Researcher: The target is Fibronectin-binding A from commelinids, possibly a single domain of it: MNTADVAAEVKCLRRLIGMRCANVYDITPKTYLFKLMNSSGITESGESEKVLLLMESGVRLHTTQYVRDKNTTPSGFTLKLRKHIRTRRLEDVRQLGYDRIILFQFGLGSNAHFVILELYAQGNILLTDSDFNVMTLLRSHRLL

The starting binder is a nanobody, numbered sequentially along its chain: EVQLVESGGGLVQAGGSLRLSCVASGITSGLKFMAWYRQPPGNERDWVATILVELTSYADSVKGRFTVSRDNAKNTLYLQMNSLEPEDTATYYCWDRLRRIWGQGTLVTVSS

This is the structural model for those sequences.
Amino acid sequence: MNTADVAAEVKCLRRLIGMRCANVYDITPKTYLFKLMNSSGITESGESEKVLLLMESGVRLHTTQYVRDKNTTPSGFTLKLRKHIRTRRLEDVRQLGYDRIILFQFGLGSNAHFVILELYAQGNILLTDSDFNVMTLLRSHRLL
Amino acid sequence: EVQLVESGGGLVQAGGSLRLSCVASGITSGLKFMAWYRQPPGNERDWVATILVELTSYADSVKGRFTVSRDNAKNTLYLQMNSLEPEDTATYYCWDRLRRIWGQGTLVTVSS
Repeated sequence: MNTADVAAEVKCLRRLIGMRCANVYDITPKTYLFKLMNSSGITESGESEKVLLLMESGVRLHTTQYVRDKNTTPSGFTLKLRKHIRTRRLEDVRQLGYDRIILFQFGLGSNAHFVILELYAQGNILLTDSDFNVMTLLRSHRLL
Repeated sequence: EVQLVESGGGLVQAGGSLRLSCVASGITSGLKFMAWYRQPPGNERDWVATILVELTSYADSVKGRFTVSRDNAKNTLYLQMNSLEPEDTATYYCWDRLRRIWGQGTLVTVSS
């Protein structure tokens, strides 16, 4: 995805603001599926409205209608994401500058957590606290 | 509301050192998404260094000579420039990537 594609995708994904993260699954070591649900949008069958958000580090970001084969044993990165963002409301989605980098804000205030996705080659996925201190990341790098 | 003010530029001889400062006002989230750019006289603005959270990157032309650091208590971003060369002569700008805000710039002149 180029920077213009990222800007367009971010604009579309902002309609998901207000949904809660019900779960996170790893599909591959670089591919993660976020199940988002809107507790106020119950279908005729009594189920909440559901959106599946796919993040592939360095490659793509989009919604999907199909559940792929999920790993039955979640990765350590998946467990860290679940610990901090499951049940949290998606509060913001934004592009950094004109870069291929997206911030997802889950929760508000001192309880907020950020998922940061890099869509360039060798890109990463980071989880941070409300002060942007790194809590975990997909690919190890030398840190400040 | 949010402002970036660079300082520390000046005239220095080749081989010398300078430390630039970029003071941010109106920011409460820290300086996690910042960059340094420079604009040589008569040329385009070139990337120098980037901070993404705790990760840093440098342009090849400054790698090993320039170091980015920050002091969150003072809301200040620093660029330490060592072993300066005449080719480093430029106006240096800090860039807030989250808010898309440029500073006003500070002029660095490196004489031979």

Modeller: All structures, and all judgements of whether an edit strengthens, weakens or preserves binding, are computed rather than measured.

Researcher: Is binding impaired by editing the binder's Ser29 to Trp and Phe33 to Gln?

Modeller: Yes, it is predicted to be impaired. Both CDR1 residues originally rest against target Phe132, and Phe33 also meets target Leu96 and Ile116. The variant has no reliable pose. Polar glutamine may suit that greasy patch poorly, or tryptophan may be too bulky.

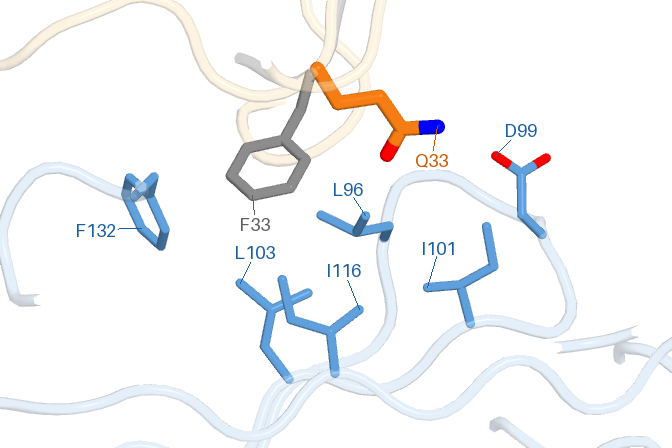
Phe33 to Gln on the earlier pose near target Leu96, Ile116 and Phe132, with the old side chain gray, the new orange and target residues blue. Dashes in these pictures mark polar contacts in a single prediction; the text follows the consensus of the predictions, so the two can differ.

Researcher: How do Glu54 to Arg and Leu98 to Phe compare with the running best?

Modeller: This design probably underperforms it, and cannot be placed with confidence. In the starting binder, Glu54 in CDR2 grazes target Val134, Arg142 and Leu143, while Leu98 in CDR3 lies against target Arg94. A positive charge near target Arg142 could be unfavorable, but the edits are not separated.

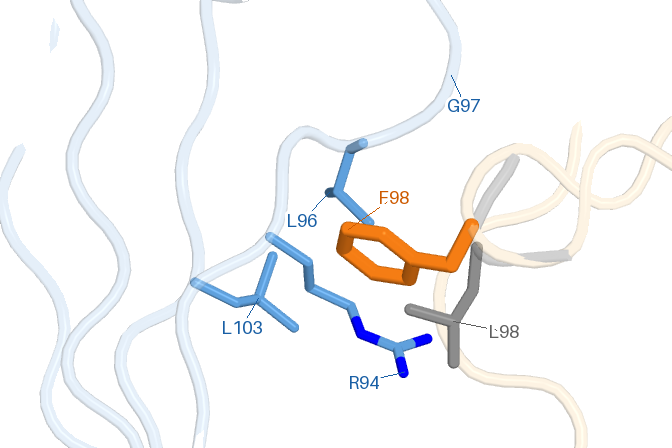
Leu98 to Phe on the earlier pose, beside target Arg94, Leu96 and Leu103.

Researcher: For Lys32 to Asn with Arg97 to Pro, which way does binding move?

Modeller: Neither way appreciably, as predicted, so the starting design stays. The pose changes, however. Arg97 in CDR3 has a salt bridge to target Asp99 and a backbone hydrogen bond with target Gly97; proline instead bonds through its backbone to target Arg94. In CDR1, Asn32 replaces lysine's faint contacts with a hydrogen bond to the backbone of target Phe132. The new bonds may offset the lost ones.

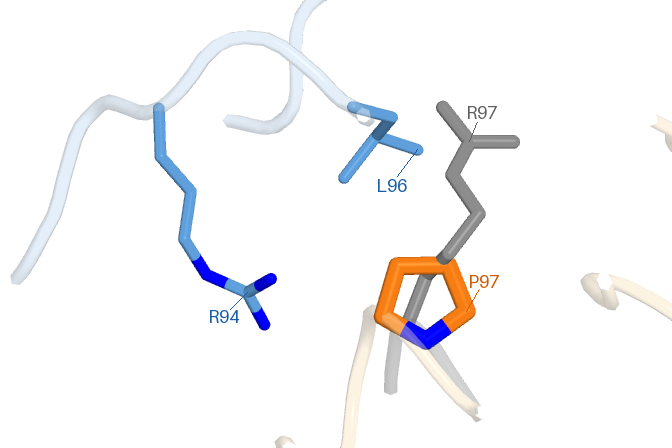
Arg97 to Pro near target Arg94 and Leu96, with the old binder laid onto the new pose.

Researcher: If we swap in Ser29 to Leu and Arg97 to Ser, does the binder hold on differently?

Modeller: Yes, it is expected to lose hold, and no dependable pose emerges. Serine cannot reproduce arginine's salt bridge to target Asp99, perhaps with nothing to compensate here. Leucine also adds bulk beside target Phe132, so either edit could be responsible.

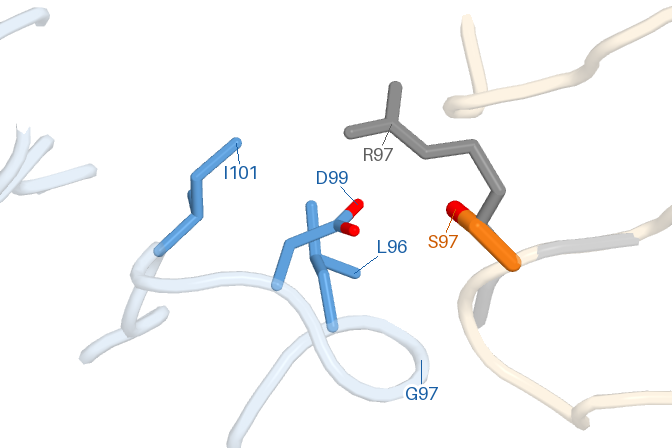
Arg97 to Ser on the earlier pose, near target Gly97 and Asp99.

Researcher: Should Thr56 to Leu with Leu98 to Phe be considered a downgrade?

Modeller: No, a predicted upgrade, and both edits enter the running best. Thr56 in CDR2 has no stable partner, whereas leucine reaches target Leu144, plausibly burying more nonpolar surface. Phe98 leans on target Arg94 as leucine does. Since Phe98 also appears in an earlier losing design, it does not guarantee a gain.

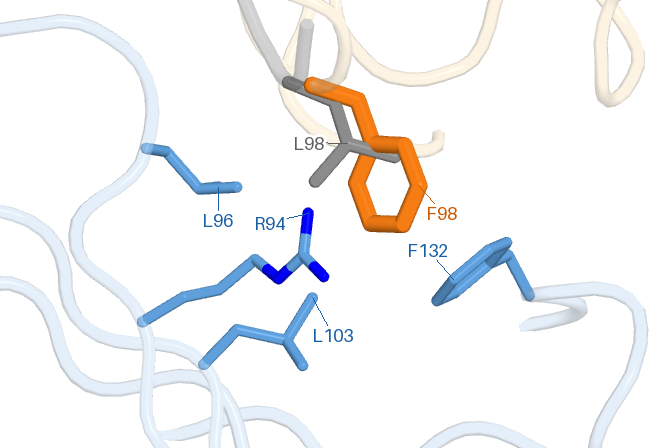
Leu98 to Phe among target Arg94, Leu96, Leu103 and Phe132.

Researcher: If Phe33 to Thr and Arg100 to Gln were the only differences from the running best, would binding remain the same?

Modeller: No, computed binding decreases, leaving the pose uncertain. Arg100 in CDR3 lies along target Gly97 and Tyr98 and hydrogen-bonds to that glycine's backbone. Glutamine may not reach as well, while threonine offers less surface than Phe33 to target Leu96, Ile116 and Phe132.

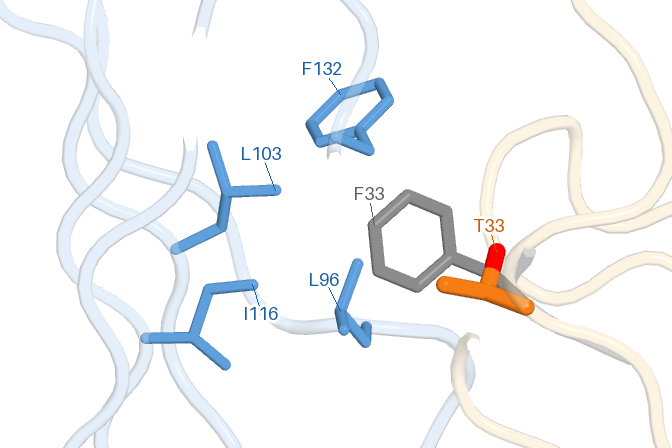
Phe33 to Thr on the earlier pose, facing target Leu96, Ile116 and Phe132.

Researcher: Do Leu52 to Ile and Glu54 to Phe impair binding?

Modeller: Yes, severely in the prediction, with no trustworthy pose. In the running best's CDR2, Leu52 nestles against target Ile101, Ile116 and Glu118. Glu54 contacts target Val134 and Leu143 and shares a backbone hydrogen bond with target Leu144. Branching closer to the backbone or adding a large ring might disturb that fit.

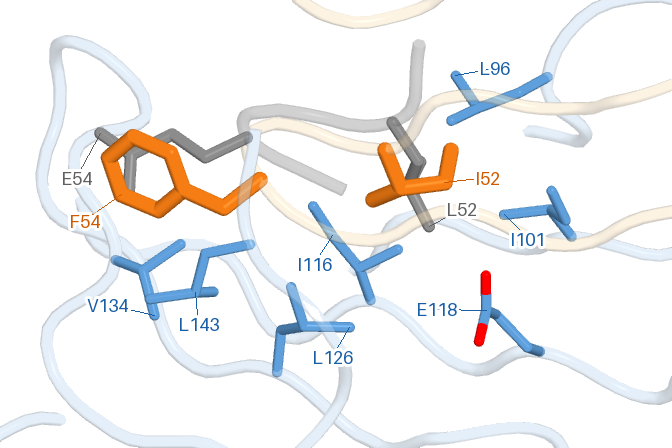
Leu52 to Ile and Glu54 to Phe, with target Ile101, Ile116, Val134 and Leu143.

Researcher: How does Leu52 to Tyr with Leu56 to Glu measure up?

Modeller: It probably falls far below the running best, and its placement is unresolved. Tyrosine may crowd the space by target Ile116 and Glu118, while glutamate puts a charge where leucine has a nonpolar contact with target Leu144.

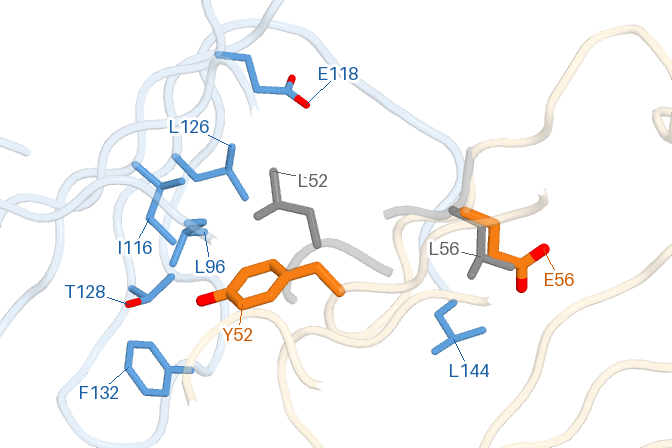
Leu52 to Tyr and Leu56 to Glu on the earlier pose, near target Ile116, Glu118 and Leu144.

Researcher: In which direction do Lys32 to Gly and Phe33 to Leu take binding?

Modeller: Sharply downward, the prediction says, without a settled pose. Both original side chains press on target Phe132. Removing one and shrinking the other may leave that ring poorly covered, and glycine could also loosen CDR1.

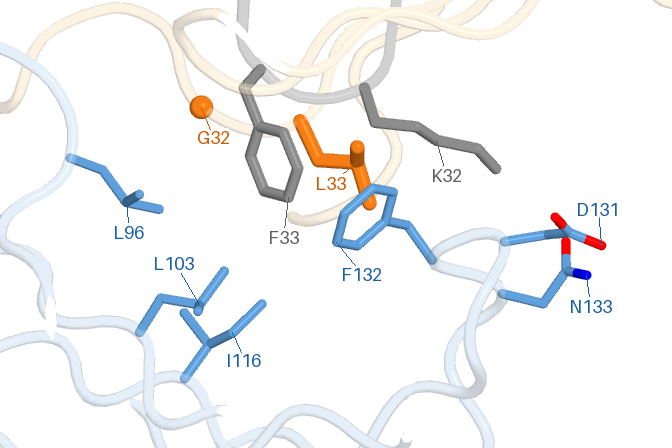
Lys32 to Gly and Phe33 to Leu, near target Leu96, Phe132 and Asn133.

Researcher: With Phe33 to Leu and Arg97 to Leu swapped in, does the hold change?

Modeller: Yes, the modelled hold is far better, making this the running best. Leu97 gives up the salt bridge but keeps the backbone bond with target Gly97 and packs against target Leu96 and Asp99. Leu33 retains only target Phe132. Elsewhere, binder Tyr37 gains a hydrogen bond to target Asp99 and binder Trp95 meets target Gly97. Binder Val53 trades target Leu126 for Phe132, and binder Leu52 leaves target Ile116. Leu97 may cover surface that the smaller Leu33 vacates, so the pair could work together.

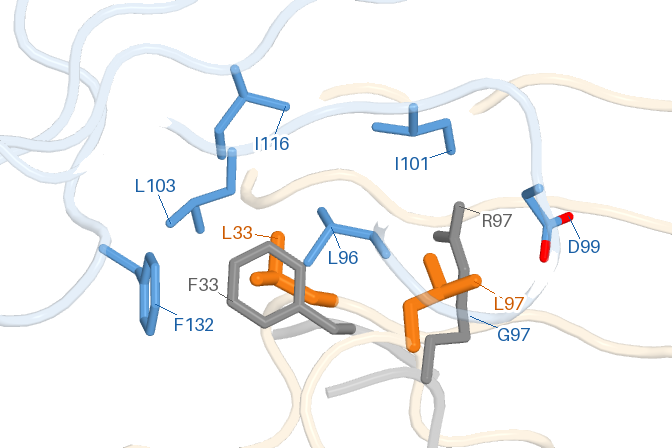
Phe33 to Leu and Arg97 to Leu, with target Leu96, Gly97, Asp99 and Phe132.

Researcher: Is Leu56 to Val with Leu97 to Arg a downgrade?

Modeller: Yes, a predicted downgrade. Binder position 56 only skims the target with either side chain. Arg97 recovers its salt bridge to target Asp99, but loses leucine's packing against target Leu96, and binder Tyr37 no longer bonds to that aspartate. The charge pair may be worth less than what it displaces.

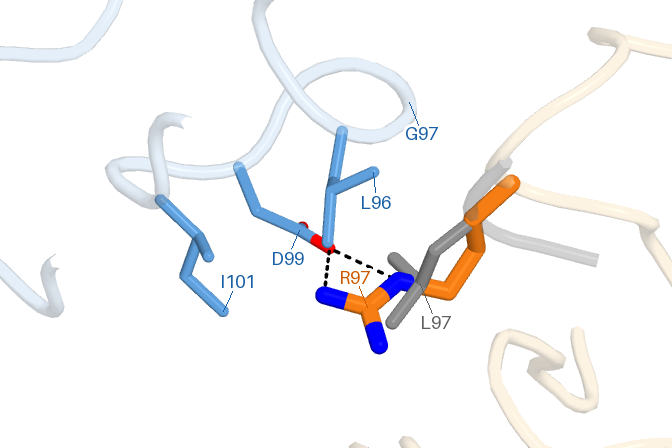
Leu97 to Arg beside target Leu96, Gly97 and Asp99.

Researcher: If only Leu97 to Arg and Arg100 to His differed from the running best, would binding stay level?

Modeller: No, it is expected to drop greatly. Arg97 makes the same exchange of contacts. His100 still touches target Gly97, but loses the contact with target Tyr98 and the hydrogen bonds to the backbones of target Gln95 and Gly97. The steeper fall suggests that Arg100's reach and hydrogen-bond donors matter.

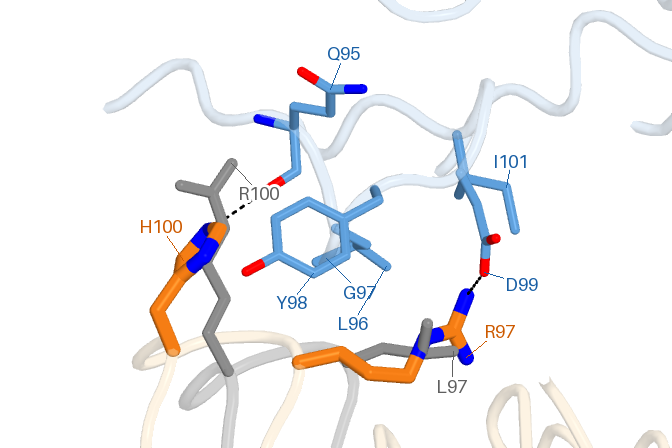
Leu97 to Arg and Arg100 to His, near target Gln95, Gly97, Tyr98 and Asp99.

Researcher: Is binding impaired by Leu52 to Phe and Ser57 to Gly?

Modeller: Yes, predicted binding suffers badly, and no convincing pose appears. A rigid ring may not fit where Leu52 meets target Ile101 and Glu118. Ser57 only brushes target Glu118 and Tyr120, though glycine there could make CDR2 too flexible.

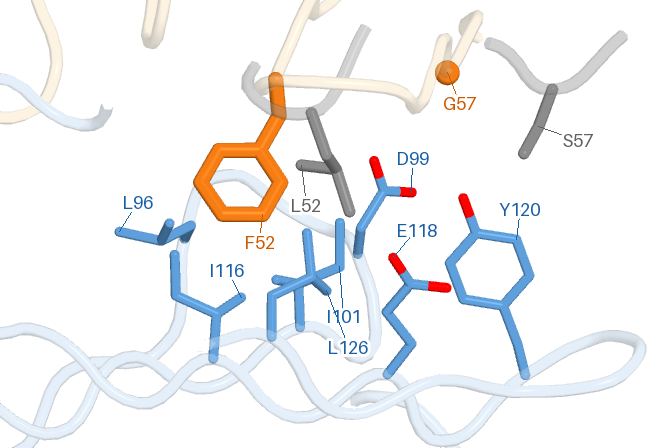
Leu52 to Phe and Ser57 to Gly, with target Ile101, Glu118 and Tyr120.

Researcher: How do you rate Leu33 to Ala with Arg100 to Lys against the running best?

Modeller: It probably underperforms by a wide margin, with no clear binding position. Alanine may be too short to reach target Phe132. Lysine keeps the charge but lacks arginine's flat, branched tip, which seems suited to bonding with the backbones of target Gln95 and Gly97.

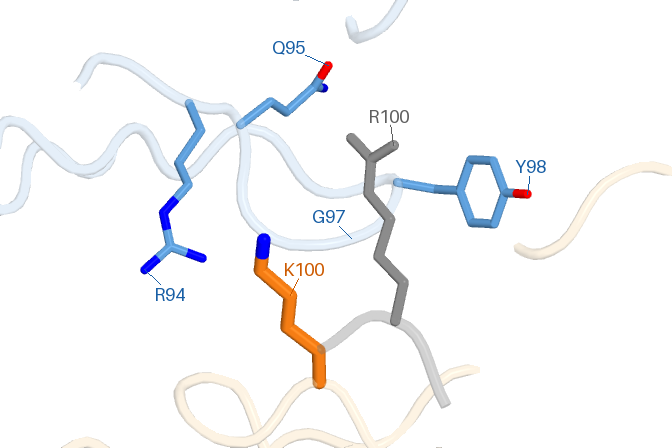
Arg100 to Lys beside target Gln95, Gly97 and Tyr98.

Researcher: Which way does binding go with Leu56 to Asn and Ser57 to Gly?

Modeller: Steeply downward, as computed, and the pose is in doubt. Both original residues have only glancing contacts, Leu56 with target His141 and Ser57 with target Glu118 and Tyr120. Those contacts do not explain so large a loss; a change in CDR2's shape is one possibility.

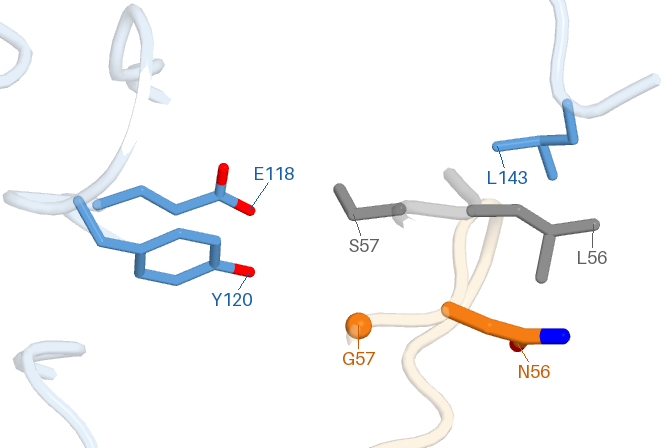
Leu56 to Asn and Ser57 to Gly, near target Glu118, Tyr120 and Leu143.

Researcher: Does swapping in Leu56 to Thr and Leu97 to Lys alter the hold?

Modeller: Yes, the predicted hold is much weaker, with no firm pose. Threonine restores the starting residue at a lightly engaged position. Lysine might pair with target Asp99, but it also brings charge beside nonpolar target Leu96, where leucine seems better suited.

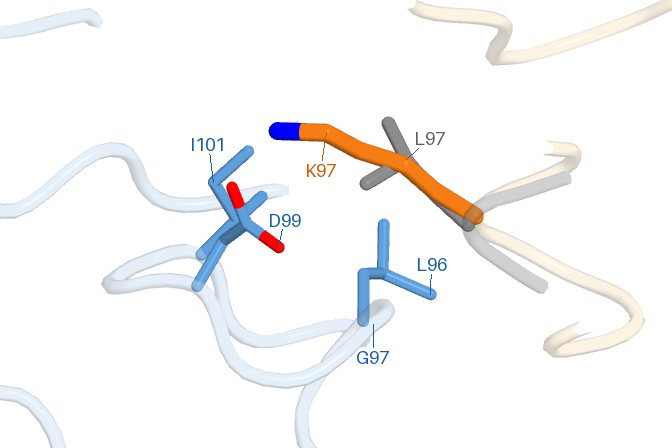
Leu97 to Lys on the earlier pose, near target Leu96, Asp99 and Ile101.

Researcher: Would Lys32 to Ala with Glu54 to Gly count as a downgrade?

Modeller: Yes, it is modelled as one. Ala32 still touches target Phe132 but lacks lysine's hydrogen bond to target Asn133. Gly54 gives up the packing against target Val134 and Leu143. New contacts from binder Leu33 to target Leu96 and binder Val53 to target Thr128 apparently do not compensate.

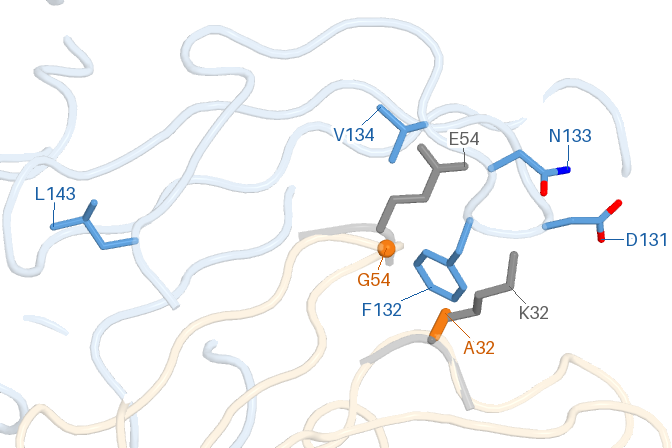
Lys32 to Ala and Glu54 to Gly, with target Phe132, Asn133, Val134 and Leu143.

Researcher: If Ser29 to His and Gly30 to Lys were the only differences, would binding remain the same?

Modeller: No, it is predicted to increase greatly, and both edits are kept. In the running best, these CDR1 positions hardly engage the target. Now His29 rests on target Phe132 and Lys30 on target Asp131, so ring packing and complementary charge may both help. Binder Lys32 gains a hydrogen bond to the backbone of target Asp131, and binder Leu52 and Val53 regain target Ile116 and Leu126, respectively. In exchange, binder Phe98 leaves target Phe132, and binder Arg100 loses its bond to the backbone of target Gln95.

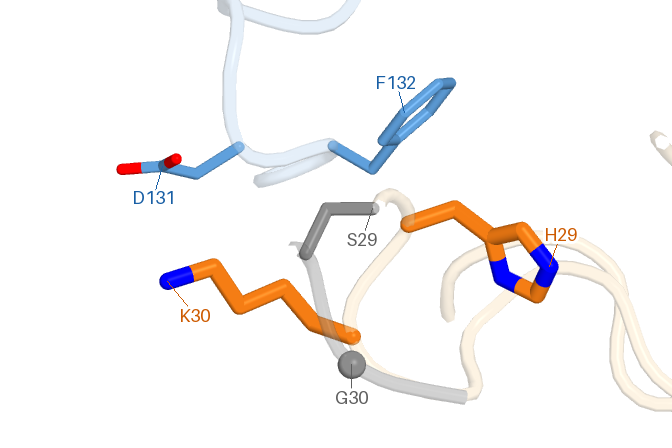
Ser29 to His and Gly30 to Lys near target Asp131 and Phe132, with the old binder laid onto the new pose.

Researcher: Which design is best overall?

Modeller: That one, carrying Ser29 to His, Gly30 to Lys, Phe33 to Leu, Thr56 to Leu, Arg97 to Leu and Leu98 to Phe. Its interface is confidently modelled, and its predicted binding is far better than the starting design's.

Its sequence is: EVQLVESGGGLVQAGGSLRLSCVASGITHKLKLMAWYRQPPGNERDWVATILVELLSYADSVKGRFTVSRDNAKNTLYLQMNSLEPEDTATYYCWDLFRRIWGQGTLVTVSS

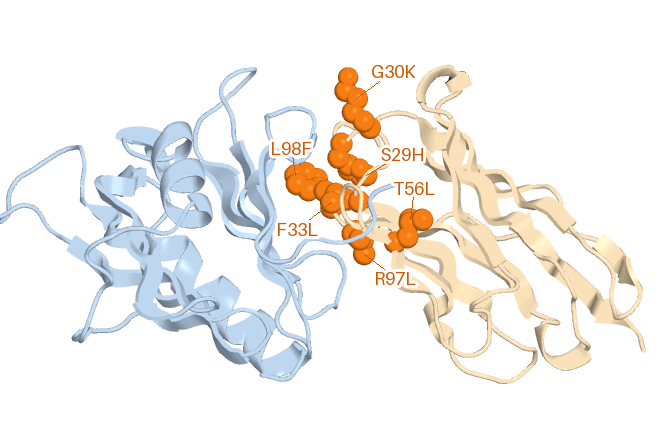
The whole final complex, with the target pale blue, the binder pale orange and side chains that differ from the start as orange spheres.

Researcher: What does this target want from a binder?

Modeller: The predictions favor nonpolar packing edged with hydrogen bonds, though paired edits leave individual contributions uncertain. In CDR1, they favor a histidine ring at 29, lysines at 30 and 32, and leucine at 33, gathered around target Asp131, Phe132 and Asn133.

In CDR2, they favor aliphatic side chains: Leu52 against target Ile101, Ile116 and Glu118, Val53 and Leu55 against target Leu126, and Leu56 against target Leu144. Binder Glu54 adds packing on target Val134 and a backbone bond to target Leu144.

In CDR3, they favor Leu97 covering target Leu96 while bonding to the backbone of target Gly97. Aromatic Phe98 lies against target Arg94 and Leu103, and binder Trp95 and Arg100 cover target Gly97 and Tyr98, with the arginine also donating hydrogen bonds.

They disfavor designs with small or polar residues at binder position 33, rings or isoleucine at 52, glycine at 32, 54 or 57, a positive charge in place of Leu97, or glutamine, histidine or lysine in place of Arg100.